Shaping a minibinder against a DUF6883 protein

A histidine sits on a short helix of our target, the DUF6883 domain-containing protein from Phenylobacterium sp. Beside it lie a loop and several strands bearing arginines and hydrophobic side chains. Every structure and binding effect here is computed rather than measured, and may be mistaken.

The target is: MRLPKGELAIVDDRKVIDYLLSSTHPIGRHKAQVFKSALGLTAEGAFFFKDELRRAAIEGEAEITGQDAYGVRFRIDFQLTLNSKTAVIRSAWLSPATDQPPVFLTAFVV

Our starting binder, 69 residues long, is: SRRRRIFLIILRAIRRLKALGNDYADALLEAFRKYRDEGYSDGYEFATDEEIAEDFEAIIRYKEREALQ

The binder's second and third helices meet at that histidine, the target's H30, and the loop joining them lies near the target's Y19. Each candidate edits the binder and is compared with the baseline, the best design so far.

Y44K makes predicted binding no different. The binder's loop tyrosine rests against the target's K15 and Y19, while lysine finds no lasting partner. Binder F46 picks up target K15, perhaps compensating, though binder A31 leaves target H30. The baseline stands.

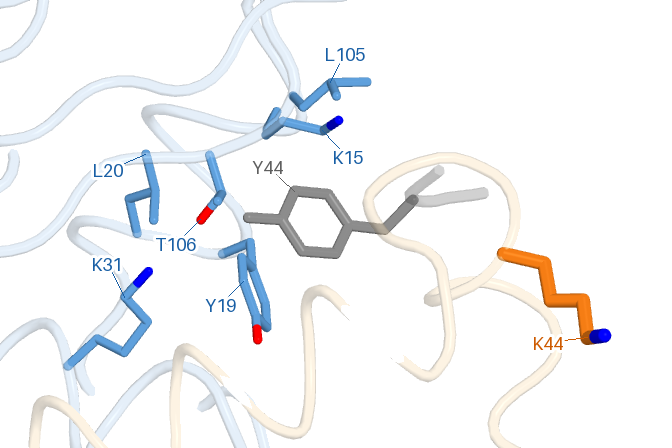
Y44K near target K15 and Y19, with the old side chain gray, the new one orange and target residues blue. Here and below, any dashes link polar atoms that lie close in one sampled model; the text goes by what most predictions agree on, which may be fewer bonds.

There is reason to expect that Y44M + E54N + A58G + I59W makes binding weaker. No reliable pose emerges. In the baseline's third helix, E54 pairs with target R90, A58 touches target F108, and I59 nestles against target H30, K31 and V34. Lost charge, a helix-loosening glycine or an oversized tryptophan could each be responsible.

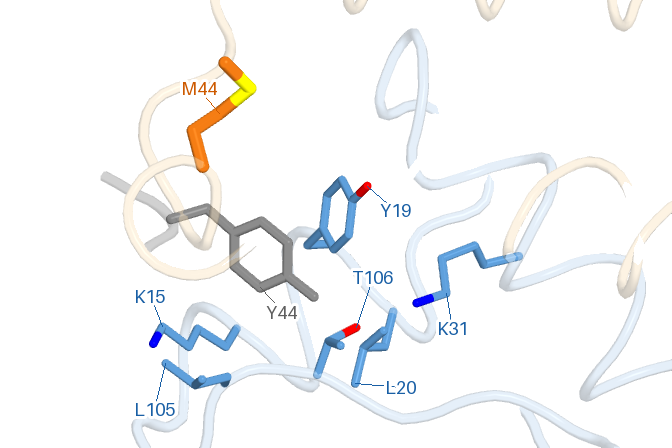
Y44M near target K15 and Y19, with the variant laid onto the earlier pose.

Seemingly, the Y44L + A47F + Y62F + E66K variant has lower predicted affinity than the baseline. Its placement is uncertain. Besides altering the loop, it removes the hydroxyl of binder Y62, which hydrogen-bonds to the backbone of target A38, and replaces binder E66, which bonds to target S37. We cannot separate these effects.

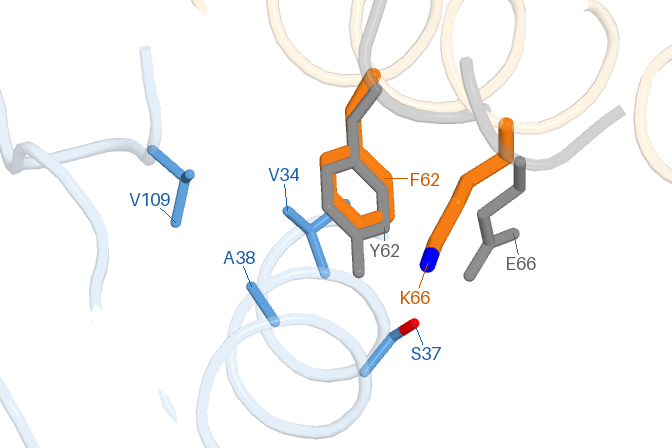
Y62F + E66K near target V34, S37 and A38.

In terms of predicted binding, A27S + D55Q is an improvement over the baseline. The second-helix serine only grazes target R29 and H30. On the third helix, glutamine trades aspartate's salt bridge with target K31 for a hydrogen bond and also reaches target F108. That extra reach may help, though neither edit is tested alone. We carry both forward.

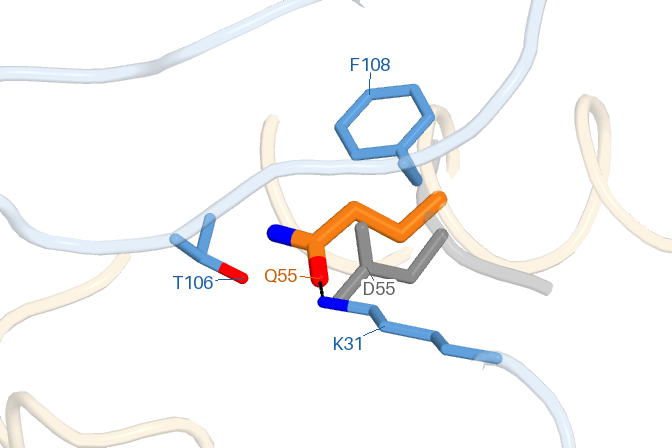
D55Q near target K31 and F108.

Consider Y24Q + Q55L, which is predicted to worsen binding. The model cannot place it with confidence. The binder gives up the second-helix ring that lies against target H30 and hydrogen-bonds to it, and leucine cannot offer target K31 a polar partner.

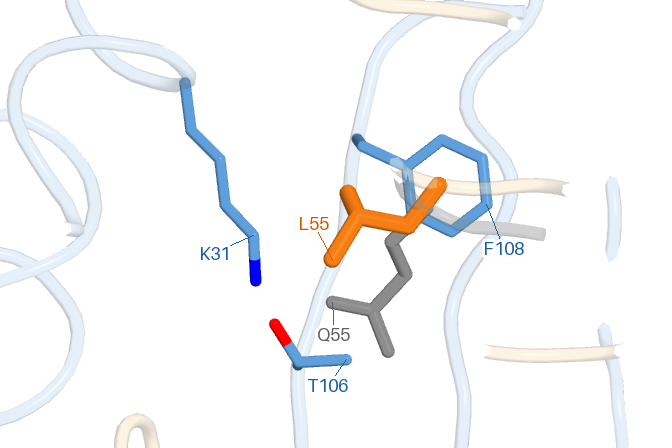
Q55L near target K31 and F108.

So, I59V + K63R versus the baseline: the variant is expected to bind more weakly. Both edits are on the third helix. The smaller valine touches target V34 instead of H30, and arginine bonds to target S37 where lysine bonded to Q33. Binder K34 also leaves target I27, so even conservative swaps can rearrange an interface.

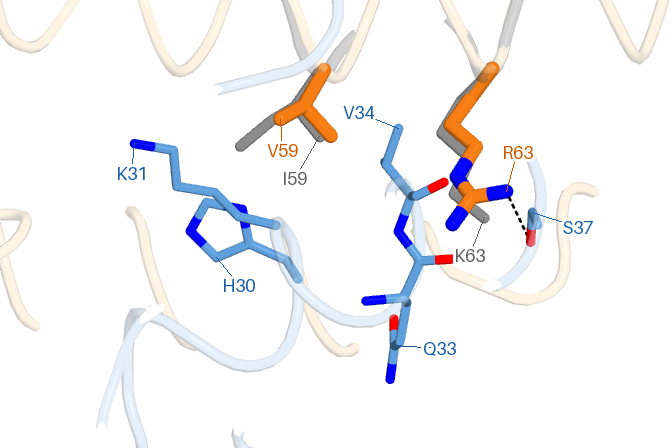
I59V + K63R near target H30, Q33, V34 and S37.

S41R + T48S + I59K + Y62F makes predicted binding far weaker. No convincing pose remains. The two loop residues had only skimmed the target, so suspicion falls on the third helix, where Y62 loses its hydroxyl and a positive charge replaces I59 near target H30 and K31.

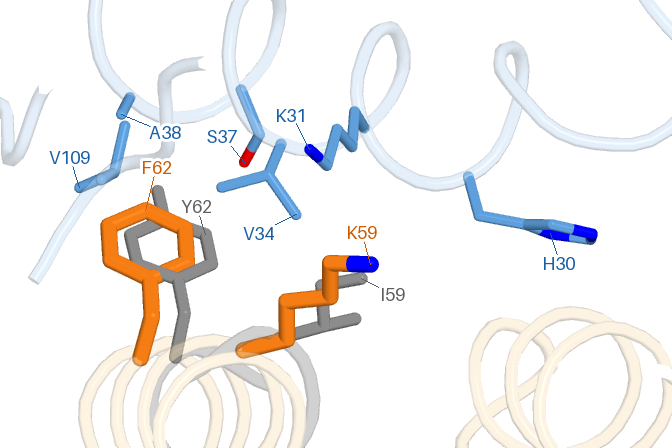
Y62F + I59K near target H30, K31, V34 and A38.

We have reason to expect that L28F + Y40G weakens binding. The pose is again doubtful. Binder L28, on the second helix, leans on target H30, and loop residue Y40 covers target I27. Phenylalanine may crowd the former contact, while glycine removes the ring making the latter.

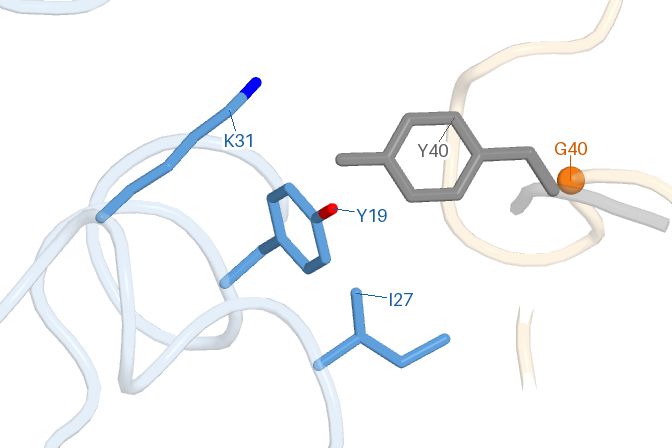
Y40G near target Y19 and I27.

The Y24T variant's predicted affinity seems about the same as the baseline's. Threonine merely brushes target H30 and Q33, losing tyrosine's packing and hydrogen bond to H30. Meanwhile binder A31 reaches target I27 and binder E66 bonds to target S37. The ring looks dispensable, hinting that Q55L caused the earlier loss with Y24Q. We keep the baseline.

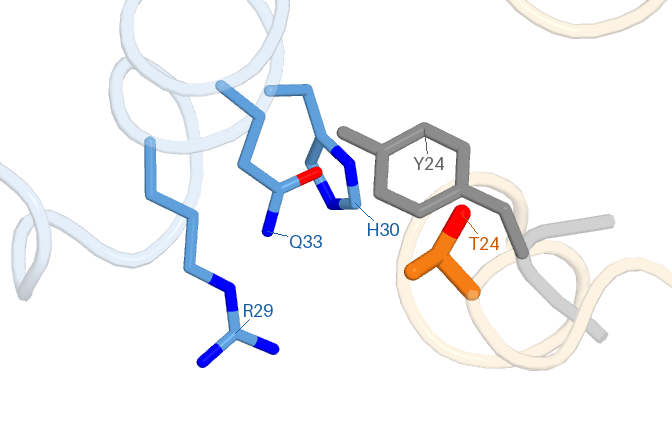
Y24T near target H30 and Q33.

For predicted binding, E30F + A31I + F46M + K63R is a step backward. It has no trustworthy pose. The binder's small A31 sits against target H30, where isoleucine may not fit, and its loop residue F46 gives up a ring that touches target Y70 and L94. The other edits could contribute too.

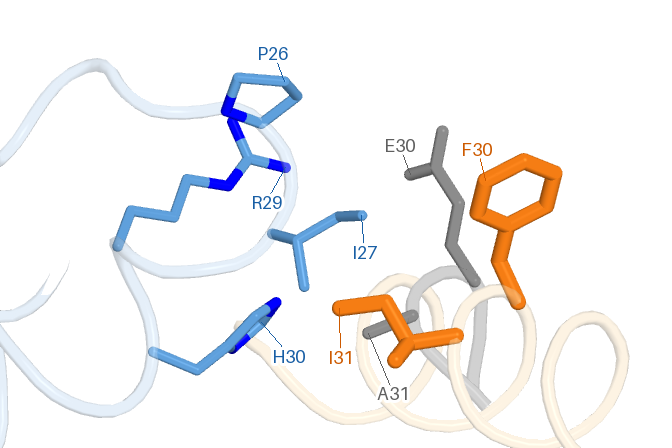
A31I + E30F near target P26, I27, R29 and H30.

Consider K34E, which is expected to worsen binding sharply. The binder no longer settles into a clear pose. Its second-helix lysine lies along target P26 and I27. Glutamate has a shorter hydrocarbon stretch and the opposite charge, and probably suits that nonpolar surface poorly.

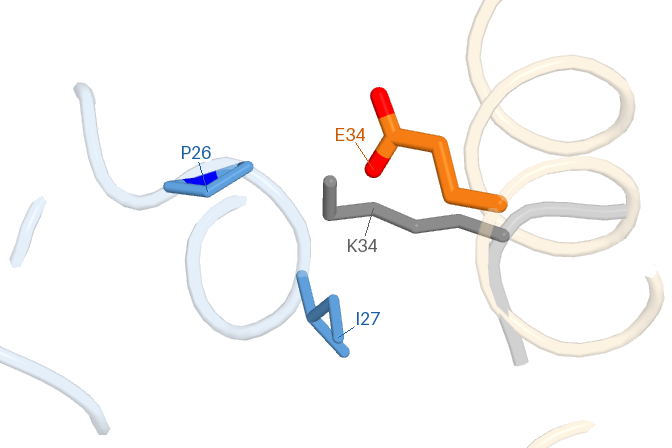
K34E near target P26 and I27.

So, S27Y + E51M against the baseline: the variant is predicted to bind less tightly. We get no dependable pose. Methionine cannot keep the salt bridge from the binder's third-helix E51 to target R73, and tyrosine adds bulk near target R29 and H30. Either might be costly.

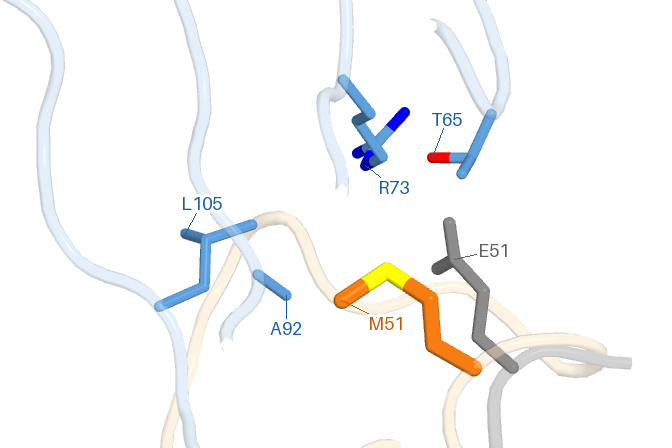
E51M near target R73, A92 and L105.

K63W makes predicted binding much stronger. Where the binder's lysine hydrogen-bonded to target Q33, tryptophan spreads across Q33, V34 and S37, and its broad ring plausibly buries more of that helix. Binder S27, E30 and Y62 gain polar links to target Q33, R29 and S37 respectively, although binder Q55 stops packing against target K31. This becomes the baseline.

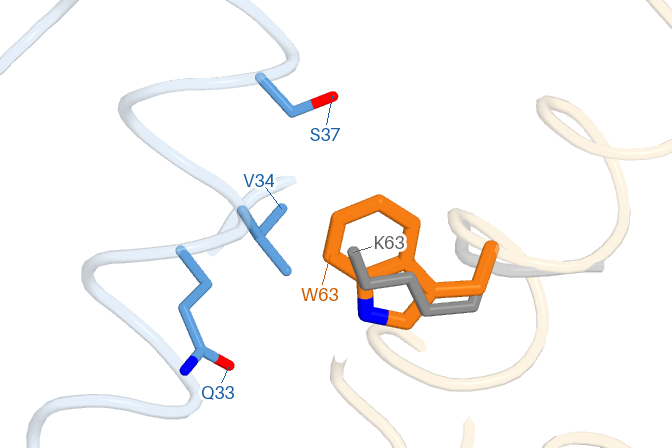
K63W near target Q33, V34 and S37.

There is reason to expect that Y40P + Y44L + A47F + T48S strengthens binding. The binder's loop rearranges. Proline gives up tyrosine's hold on target Y19 and I27, and S48 makes no lasting contact. Position 44, which by now has drifted to target L105 and T106, moves to I27 as leucine. F47 covers target R73, A92, L105 and T106, where alanine had no steady partner.

Binder D42 and F46 also gain backbone hydrogen bonds to target Y19 and R73, while the recent links from binder S27 and E30 lapse, as does binder K34's contact with target I27. Y44L and A47F appeared in an earlier setback, so context apparently matters. We adopt all four edits without crediting any one.

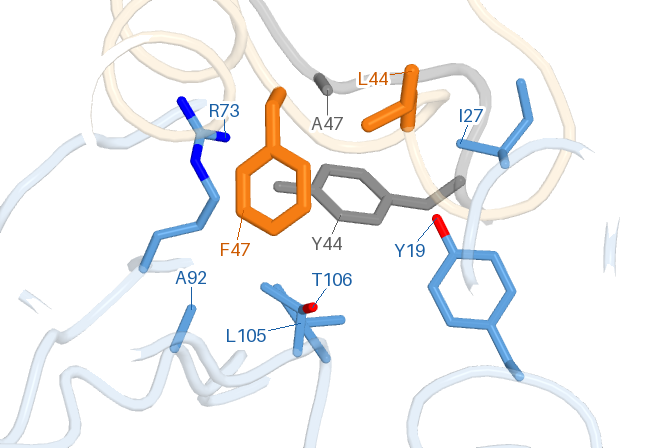
Y44L + A47F near target I27, R73, A92, L105 and T106, with the old binder laid onto the new pose.

Seemingly, E66K leaves predicted affinity about the same. At the end of the binder's third helix, glutamate and lysine alike only graze target S37, so charge probably matters little here. The baseline stays.

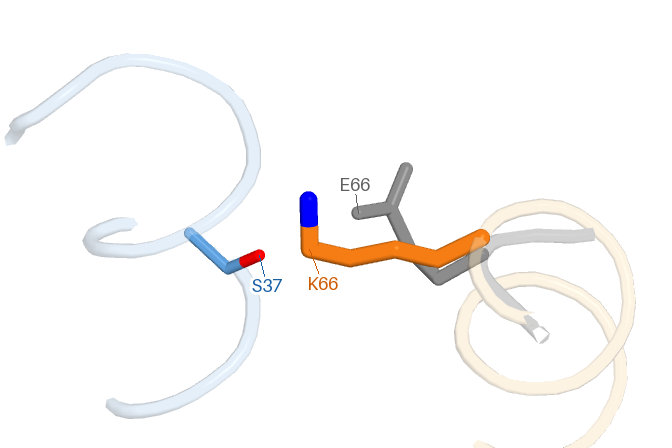
E66K near target S37.

In terms of predicted binding, D42N + L44I + E51D + I59L is a large step backward. Binder D51 keeps the salt bridge to target R73, and L59 retains target H30 and V34 while adding K31. But N42 loses the backbone bond to target Y19 and its snug fit against H25 and I27, and I44 leaves I27. Binder F47 also slips off target R73, and Q55 packs less against target K31. A loosened loop is a plausible cause.

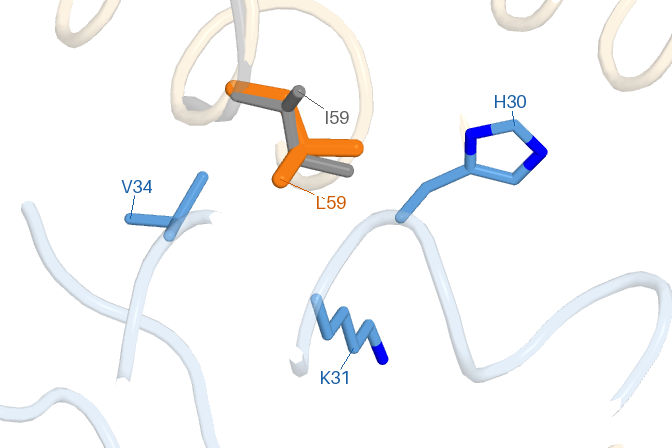
I59L near target H30, K31 and V34.

The best design overall therefore carries A27S + Y40P + Y44L + A47F + T48S + D55Q + K63W. It has a confidently modelled interface and is predicted to bind far better than the start.

Its sequence is: SRRRRIFLIILRAIRRLKALGNDYADSLLEAFRKYRDEGPSDGLEFFSDEEIAEQFEAIIRYWEREALQ

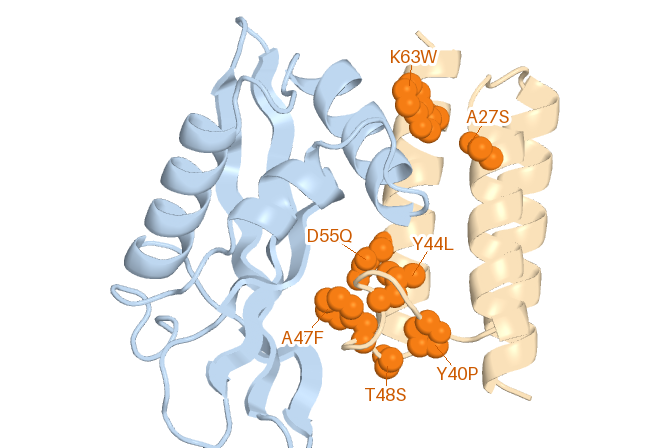
The final complex, with the target pale blue, the binder pale orange and side chains that differ from the start as orange spheres.

What does this target want? The predictions favor broad aromatic cover of its helix from Q33 to A38, most clearly by tryptophan at binder position 63, alongside the hydrogen-bonding Y62. Around target H30, they favor the binder's aliphatic L28, A31 and I59. Target K31 and F108 suit a glutamine at 55, and target R73 and R90 suit acids at 51 and 54. In the binder's loop, the favored combination sets D42 and L44 against target I27, and F46 and F47 against the strands.

Binder positions 24 and 66 appear tolerant. The predictions argue against glutamate at 34 and, less certainly because those edits come in groups, against replacing I59, removing the hydroxyl at 62, putting nonpolar side chains at 51 or 55, or disturbing D42 and L44 once the loop is seated.